The target is an Asp23/Gls24 family envelope stress response protein from a Dermatophilaceae bacterium.

Target sequence: MTRELPSAETVDVIRAAVLGVPGVAGLHAGAYGEAATHFPGRSVPGVQVRPEGASVHLVLAWGAPAEATASEVRAVVSRITDRPVDVVIEDVAGPAGPMMGEDSGP

Starting nanobody sequence: QVQLVESGGGLVQPGGSLRLSCAASGSTSSIRSMGWYRQAPGEQRESVASMFNVGILDYADSVKGRFTISRDNAKNTVALQMNSLKPEDTAVYYCHALSITGSSVTQYWGQGTQVTVSS

Predicted complex (target, then binder):
């Protein structure tokens, strides 16, 4: 049985969908760059599509709920690929300025 | 339904600049990203620059340092500032939006605006 081959556009749509999920700070190619899809002249980190399933490797935003975020990513990607999806949280982004703006004092 | 309208294309000499704008209207609350693709004659459409709701920006390697995507704070509008333009940037530029409702993913495309970089 021949599985649907991933096109560059399909991988781009998966990337866009993942990055559109609240709680995702980015995609991650793995410690050695192993979790990526390569096309001529570019690569897409954190997305792999295989006949038996797809994988997404992401960076979680600071303070985001890990399980809920992974579940939403899995759901949106499975609608695009129509196959099982594994989600791996590779890292957590640092806080974006913990004392934003005001040193209000007493 | 989302409607996307591009503007700002034109003819420019190499080294010049253009600013593209894209306005989204309709059911815009579910938009999770907006960005730009381009297509030159005889080529596949390619991603140029994208902006995601969480502030992540993404650029094609060929445009990094020359193009800047930005959002107008008052509306669902994204702009693409294109500097140091080269003949190879000649293409039709399309606004793109990705919408997520529940787990449904929908793509929307503008009609395209021509950018021509020629001596």
């Amino acid at each position: 049985m021949t599985r649907e081959l991933p096109s560059a556009e399909t991988v781009d749509v998966i990337r866009a969908a993942v990055l559109g999920v609240p709680g995702v700070a980015g995609l991650h190619a793995g410690a050695y760059g192993e979790a990526a899809t390569h096309f001529p002249g570019r690569s897409v980190p954190g997305v792999q599509v295989r006949p038996e399933g797809a994988s997404v490797h992401l960076v979680l935003a600071w303070g985001a709920p890990a399980e809920a975020t992974a579940s939403e990513v899995r759901a949106v990607v499975s609608r695009i690929t129509d196959r099982p999806v594994d989600v791996v949280i590779e890292d957590v982004a640092g806080p974006a300025g913990p004392m934003m703006g005001e040193d209000s004092g007493p | 339904q989302v409607q996307l309208v591009e503007s700002g294309g034109g003819l420019v000499q190499p080294g010049g600049s253009l600013r593209l704008s894209c306005a989204a209207s309709g059911s815009t609350s579910s938009i999770r990203s907006m960005g730009w693709y381009r297509q030159a004659p005889g080529e596949q459409r390619e991603s140029v620059a994208s902006m995601f709701n969480v502030g992540i920006l993404d650029y094609a390697d060929s445009v990094k340092g020359r193009f800047t995507i930005s959002r107008d704070n008052a509306k669902n509008t994204v702009a693409l500032q294109m500097n140091s333009l080269k003949p190879e940037d000649t293409a039709v530029y399309y606004c793109h939006a990705l919408s997520i409702t529940g787990s449904s993913v929908t793509q929307y495309w503008g009609q395209g605006t021509q950018v021509t970089v020629s001596s």

Every structure and effect described here comes from computational prediction, not from measurement.

## Variant 1

With arginine 32 to tyrosine and serine 103 to lysine, the binder is predicted to bind far less tightly. In the starting design, binder Arg32 in CDR1 rests against target Gly20, and Ser103 in CDR3 grazes target Ala75, Val76 and Arg79. The variant cannot be placed reliably, so contacts cannot show which swap is responsible. The starting design remains the parent sequence.

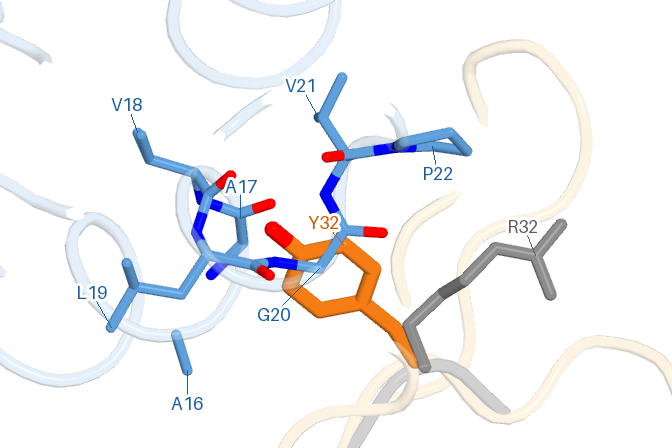
Arginine 32 to tyrosine, overlaid on the parent pose near target Gly20, with the old side chain gray, the new one orange and target residues blue. Dashes in these pictures mark polar contacts in a single prediction; a bond that most other predictions lack is treated as absent in the text.

## Variant 2

The swaps are phenylalanine 52 to leucine, isoleucine 56 to methionine and leucine 98 to phenylalanine. The predicted outcome is a large decline, and they are discarded. Binder Phe52 and Leu98 had covered a hydrophobic helix face at target Ala16, Ala17 and Leu19, with Ile56 at its edge. No dependable pose emerges, perhaps because the combined changes spoil that fit.

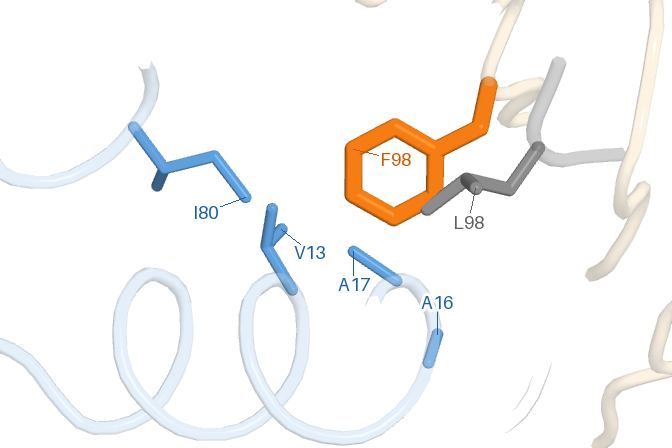
Leucine 98 to phenylalanine, beside target Val13, Ala16, Ala17 and Ile80.

## Variant 3

The variant with leucine 98 to tyrosine, glycine 102 to leucine and serine 103 to threonine is dropped: its modelled binding is far worse. Of these binder residues, only Leu98 had made firm contact. A bulky, partly polar tyrosine may fit poorly against target Ala16 and Ala17, though the new pose is too uncertain to tell.

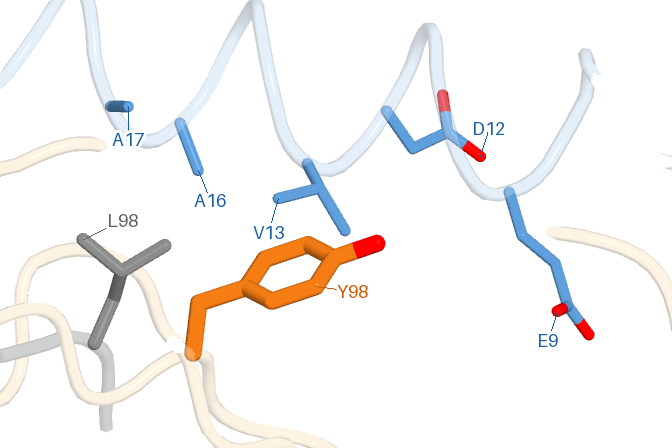
Leucine 98 to tyrosine, near target Val13, Ala16 and Ala17.

## Variant 4

The prediction is that glycine 102 to glutamine strengthens binding, so this variant becomes the parent sequence. Binder Gly102 had no stable contact, whereas Gln102 and its neighbor Thr101 hydrogen bond through their backbones to target Arg79. As the pose shifts, binder Ile100 meets target Val76 and Asn53 bonds to the backbone of target Leu19, while Arg45 loses its salt bridge to target Glu9. Replacing a flexible glycine may help by reshaping CDR3.

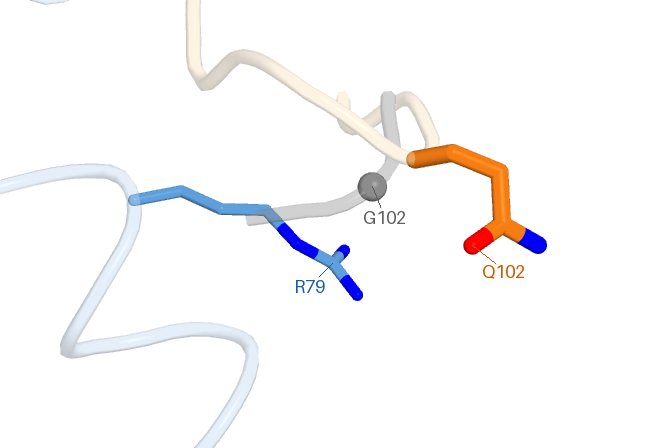
Glycine 102 to glutamine beside target Arg79, with the old binder overlaid on the new pose.

## Variant 5

When isoleucine 56 to lysine and leucine 57 to threonine enter the parent sequence, predicted binding declines, and the pair is set aside. Binder position 56 trades packing against target Ala25 for hydrogen bonds to the target backbone at Leu19, Val21 and Val24, while Thr57 brushes target Asp103. Binder Asn53 and Ile100 lose their newly gained contacts, which may outweigh what lysine adds.

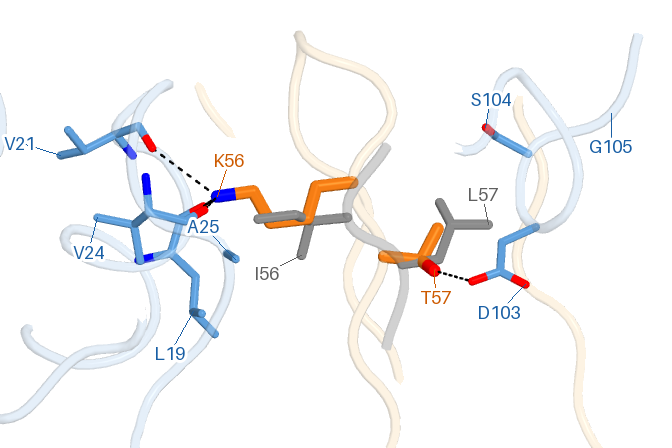
Isoleucine 56 to lysine and leucine 57 to threonine, with target Leu19, Val21, Val24 and Asp103.

## Variant 6

Next come leucine 57 to threonine and serine 99 to aspartate. This binder is expected to bind far more weakly than the parent sequence, which stays. The pose moves, but neither position has a stable target contact before or after, so the contacts leave the loss unexplained.

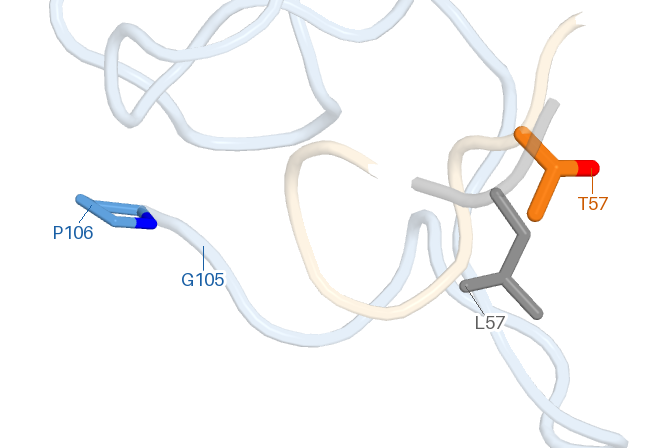
Leucine 57 to threonine, with target Gly105 and Pro106.

## Variant 7

With isoleucine 56 to lysine alone, the binder is predicted to bind less tightly, and the parent sequence stands. Binder Lys56 keeps the contact with target Ala25 and adds target Leu19, but Asn53 again loses its bond to that leucine's backbone. These CDR2 side chains may compete for the same site.

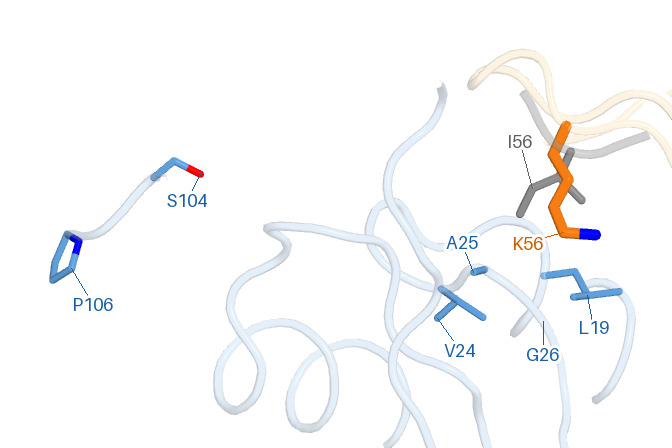
Isoleucine 56 to lysine, near target Leu19, Val24 and Ala25.

## Variant 8

The swaps are asparagine 53 to histidine and glutamine 102 to tyrosine. The computed outcome is a steep decline, and neither is kept. Binder Tyr102 preserves the backbone bond to target Arg79. His53 still lies against target Gly20 but lacks asparagine's bonds to the target backbone at Leu19 and Val21. This suggests that a small amide suits the site better than a ring, though neither swap is isolated.

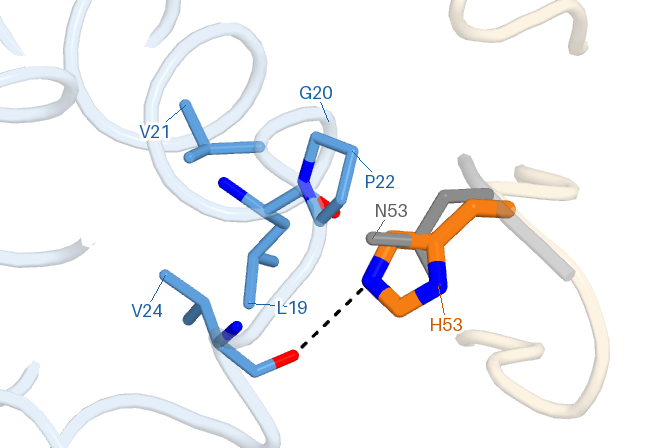
Asparagine 53 to histidine, beside target Leu19, Gly20 and Val21.

## Variant 9

The variant with serine 33, leucine 57 and serine 103 each changed to threonine is a keeper: it is predicted to bind better and becomes the parent sequence. Binder Thr33 newly brushes target Ala16 and Gly20, Thr57 makes no stable contact, and position 103 still grazes target Arg79. Binder Asn53 gains a bond to the backbone of target Val24, so the swaps may help indirectly by adjusting the pose.

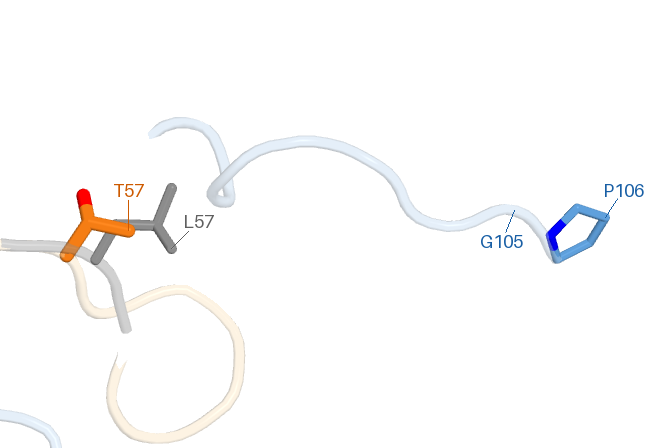
Leucine 57 to threonine, shown with target Gly105 and Pro106.

## Variant 10

The prediction is that arginine 32 to threonine with asparagine 53 to valine greatly weakens binding, so both are discarded. Binder Arg32 had only skimmed target Gly20, while Asn53 had bonded to the target backbone at Leu19, Val21 and Val24. Valine's side chain cannot hydrogen bond, making it the likelier cause, although there is no reliable pose to inspect.

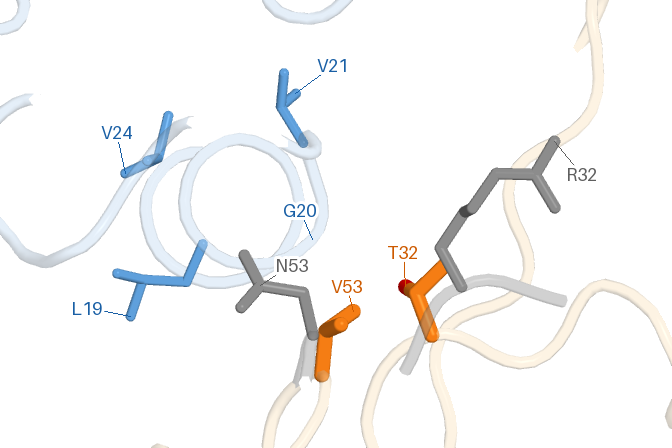
Asparagine 53 to valine and arginine 32 to threonine, with target Leu19, Gly20, Val21 and Val24.

## Variant 11

When isoleucine 56 to lysine enters the current parent sequence, modelled binding falls sharply, and the swap is not kept. Binder Lys56 gives up packing on target Ala25 to bond with the target backbone at Leu19 and Val24, apparently displacing Asn53, whose side-chain bonds there disappear. Binder Arg32 gains a salt bridge to target Glu72 and Phe52 reaches target Gly20, seemingly without compensating.

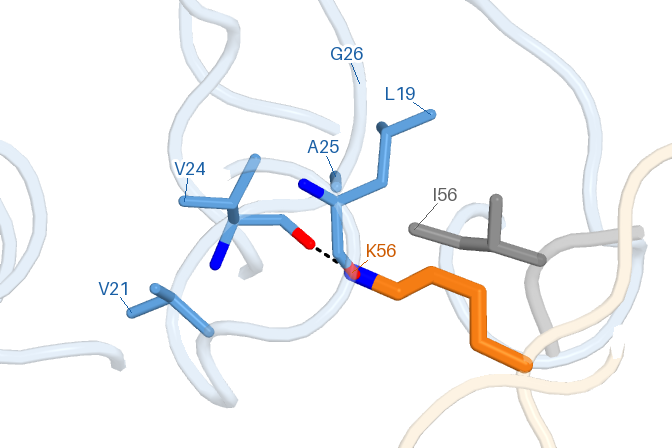
Isoleucine 56 to lysine, beside target Leu19, Val21, Val24 and Ala25.

## Variant 12

Next, isoleucine 56 to lysine is paired with serine 99 to aspartate. This binder is expected to bind more strongly than the parent sequence and replaces it. The Lys56 bonds, Arg32 salt bridge and Asn53 losses match variant 11, while binder Tyr37 now packs against target Val13 and Arg32 against target Gly20.

Only Asp99 separates the two variants, yet it has no stable target contact. It may act through loop shape or charge balance, and its benefit seems to depend on context, given variant 6.

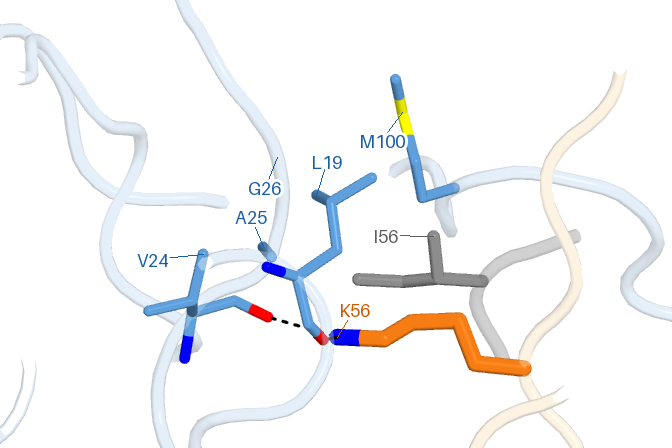
Isoleucine 56 to lysine, with target Leu19, Val24, Ala25 and Met100.

## Variant 13

With serine 104 to tyrosine and glutamine 107 to valine, the binder is predicted to bind far less tightly, and the parent sequence stays. Binder Ser104 had grazed target Arg79, and Gln107 had lain against target Val13. Tyrosine might crowd its site or valine fall short of its partner, but the new pose is unresolved.

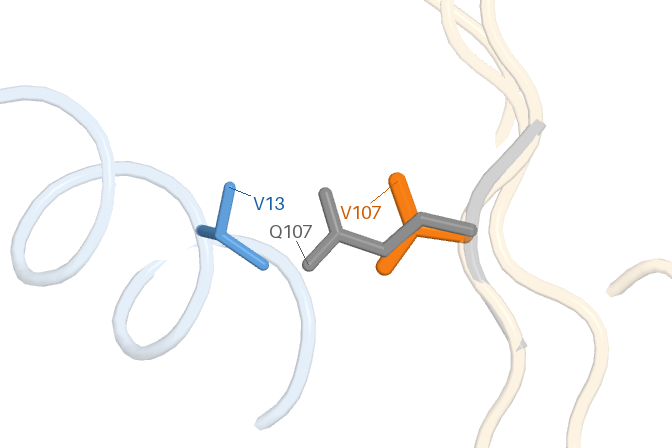
Glutamine 107 to valine, overlaid on the parent pose beside target Val13.

## Variant 14

The swaps are aspartate 58 to asparagine and valine 105 to isoleucine. The predicted outcome is a large decline, with no trustworthy pose, and both are dropped. Asparagine removes the charge behind binder Asp58's salt bridge to target Arg15. Isoleucine adds bulk where Val105 had nestled among target Val76, Arg79 and Ile80. Either could account for the loss.

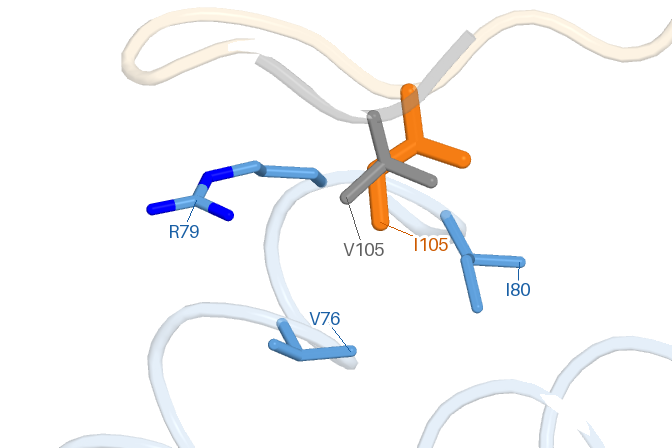
Valine 105 to isoleucine, with target Val76, Arg79 and Ile80.

## Variant 15

The variant with phenylalanine 52 to leucine and glutamine 102 to alanine is kept as the parent sequence, since its modelled binding is better. Binder Leu52 still covers target Ala16 and Leu19 but no longer Gly20, and Ala102 only brushes target Arg79, where glutamine had made a backbone bond. Binder Arg45 gains a backbone bond with target Glu9, while Arg32, Leu98 and Ile100 lose some packing. These contacts do not clearly explain the gain.

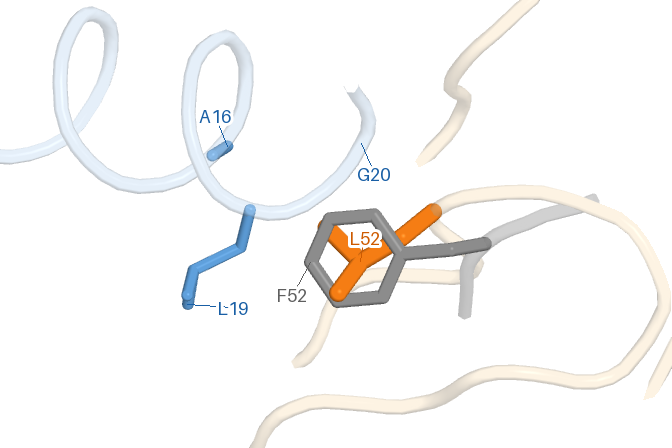
Phenylalanine 52 to leucine, beside target Ala16, Leu19 and Gly20.

## Variant 16

The prediction is that leucine 98 to phenylalanine with serine 104 to glycine greatly weakens binding, so neither is retained. Binder Phe98 extends its reach from target Ala17 to Val13 and Ala16, and Gly104 still skims target Arg79. However, binder His96 loses target Val13 and Val105 loses target Ile80. The ring may push its neighbors away, or glycine may loosen the loop.

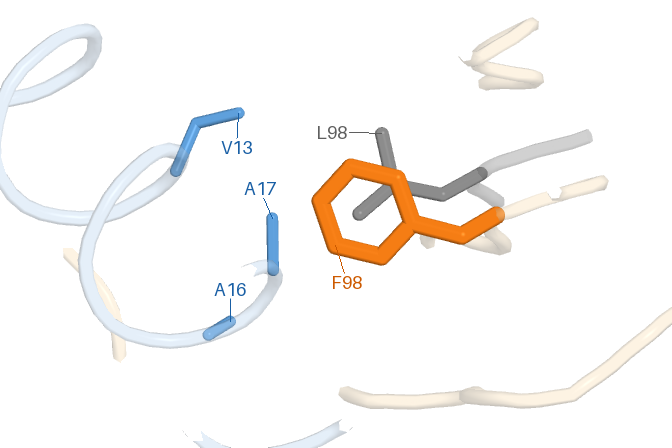
Leucine 98 to phenylalanine, with target Val13, Ala16 and Ala17.

## Variant 17

When aspartate 58 to tyrosine, valine 105 to phenylalanine and glutamine 107 to phenylalanine enter the parent sequence, computed binding declines steeply, and they are discarded. No reliable pose is found. Plausibly, target Arg15 loses its charged partner while the new CDR3 rings are too large for the helical surfaces at target Val13, Val76 and Ile80.

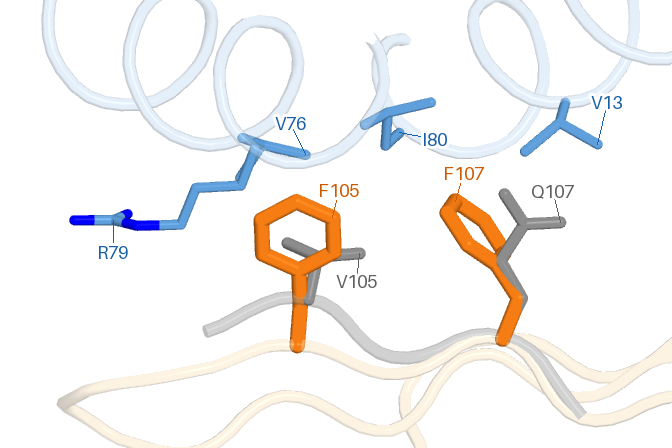
Valine 105 and glutamine 107 to phenylalanine, overlaid on the parent pose with target Val13, Val76, Arg79 and Ile80.

## What the predictions favor

The best design is variant 15, predicted to bind far better than the start. It carries Thr33, Leu52, Lys56, Thr57, Asp99, Ala102 and Thr103.

Final sequence: QVQLVESGGGLVQPGGSLRLSCAASGSTSSIRTMGWYRQAPGEQRESVASMLNVGKTDYADSVKGRFTISRDNAKNTVALQMNSLKPEDTAVYYCHALDITATSVTQYWGQGTQVTVSS

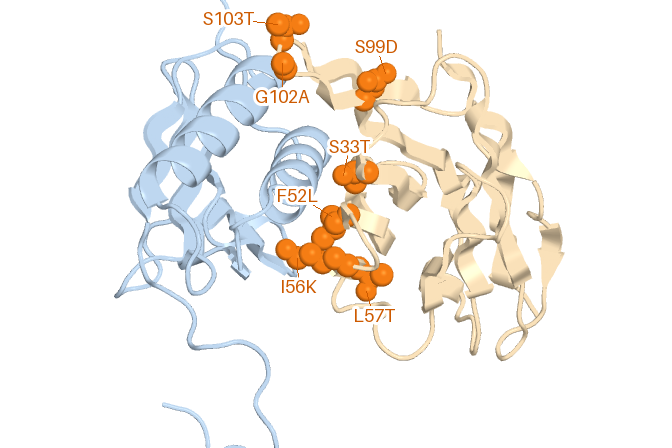
The final complex, with the target pale blue, the binder pale orange and side chains that differ from the start as orange spheres.

The predictions favor moderately sized side chains against the target's helices. Binder Leu52 and Leu98 cover target Ala16, Ala17 and Leu19, Val105 fits against target Val76 and Ile80, and Gln107 joins Tyr37 and His96 around target Val13.

Around this core, they favor complementary charges: binder Asp58 with target Arg15, Arg32 with target Glu72, Arg45 with target Glu9, and Glu46 with target Arg42. The target backbone from Leu19 to Val24 takes hydrogen bonds from binder Asn53 and Lys56, though lysine is favored only alongside Asp99. Target Arg79 bonds to the CDR3 backbone at Thr103.

The predictions argue against aromatic rings at binder position 98, extra bulk at 105, and replacing Asn53, Asp58 or Gln107. Each of those swaps came with others, so their individual costs remain inferences.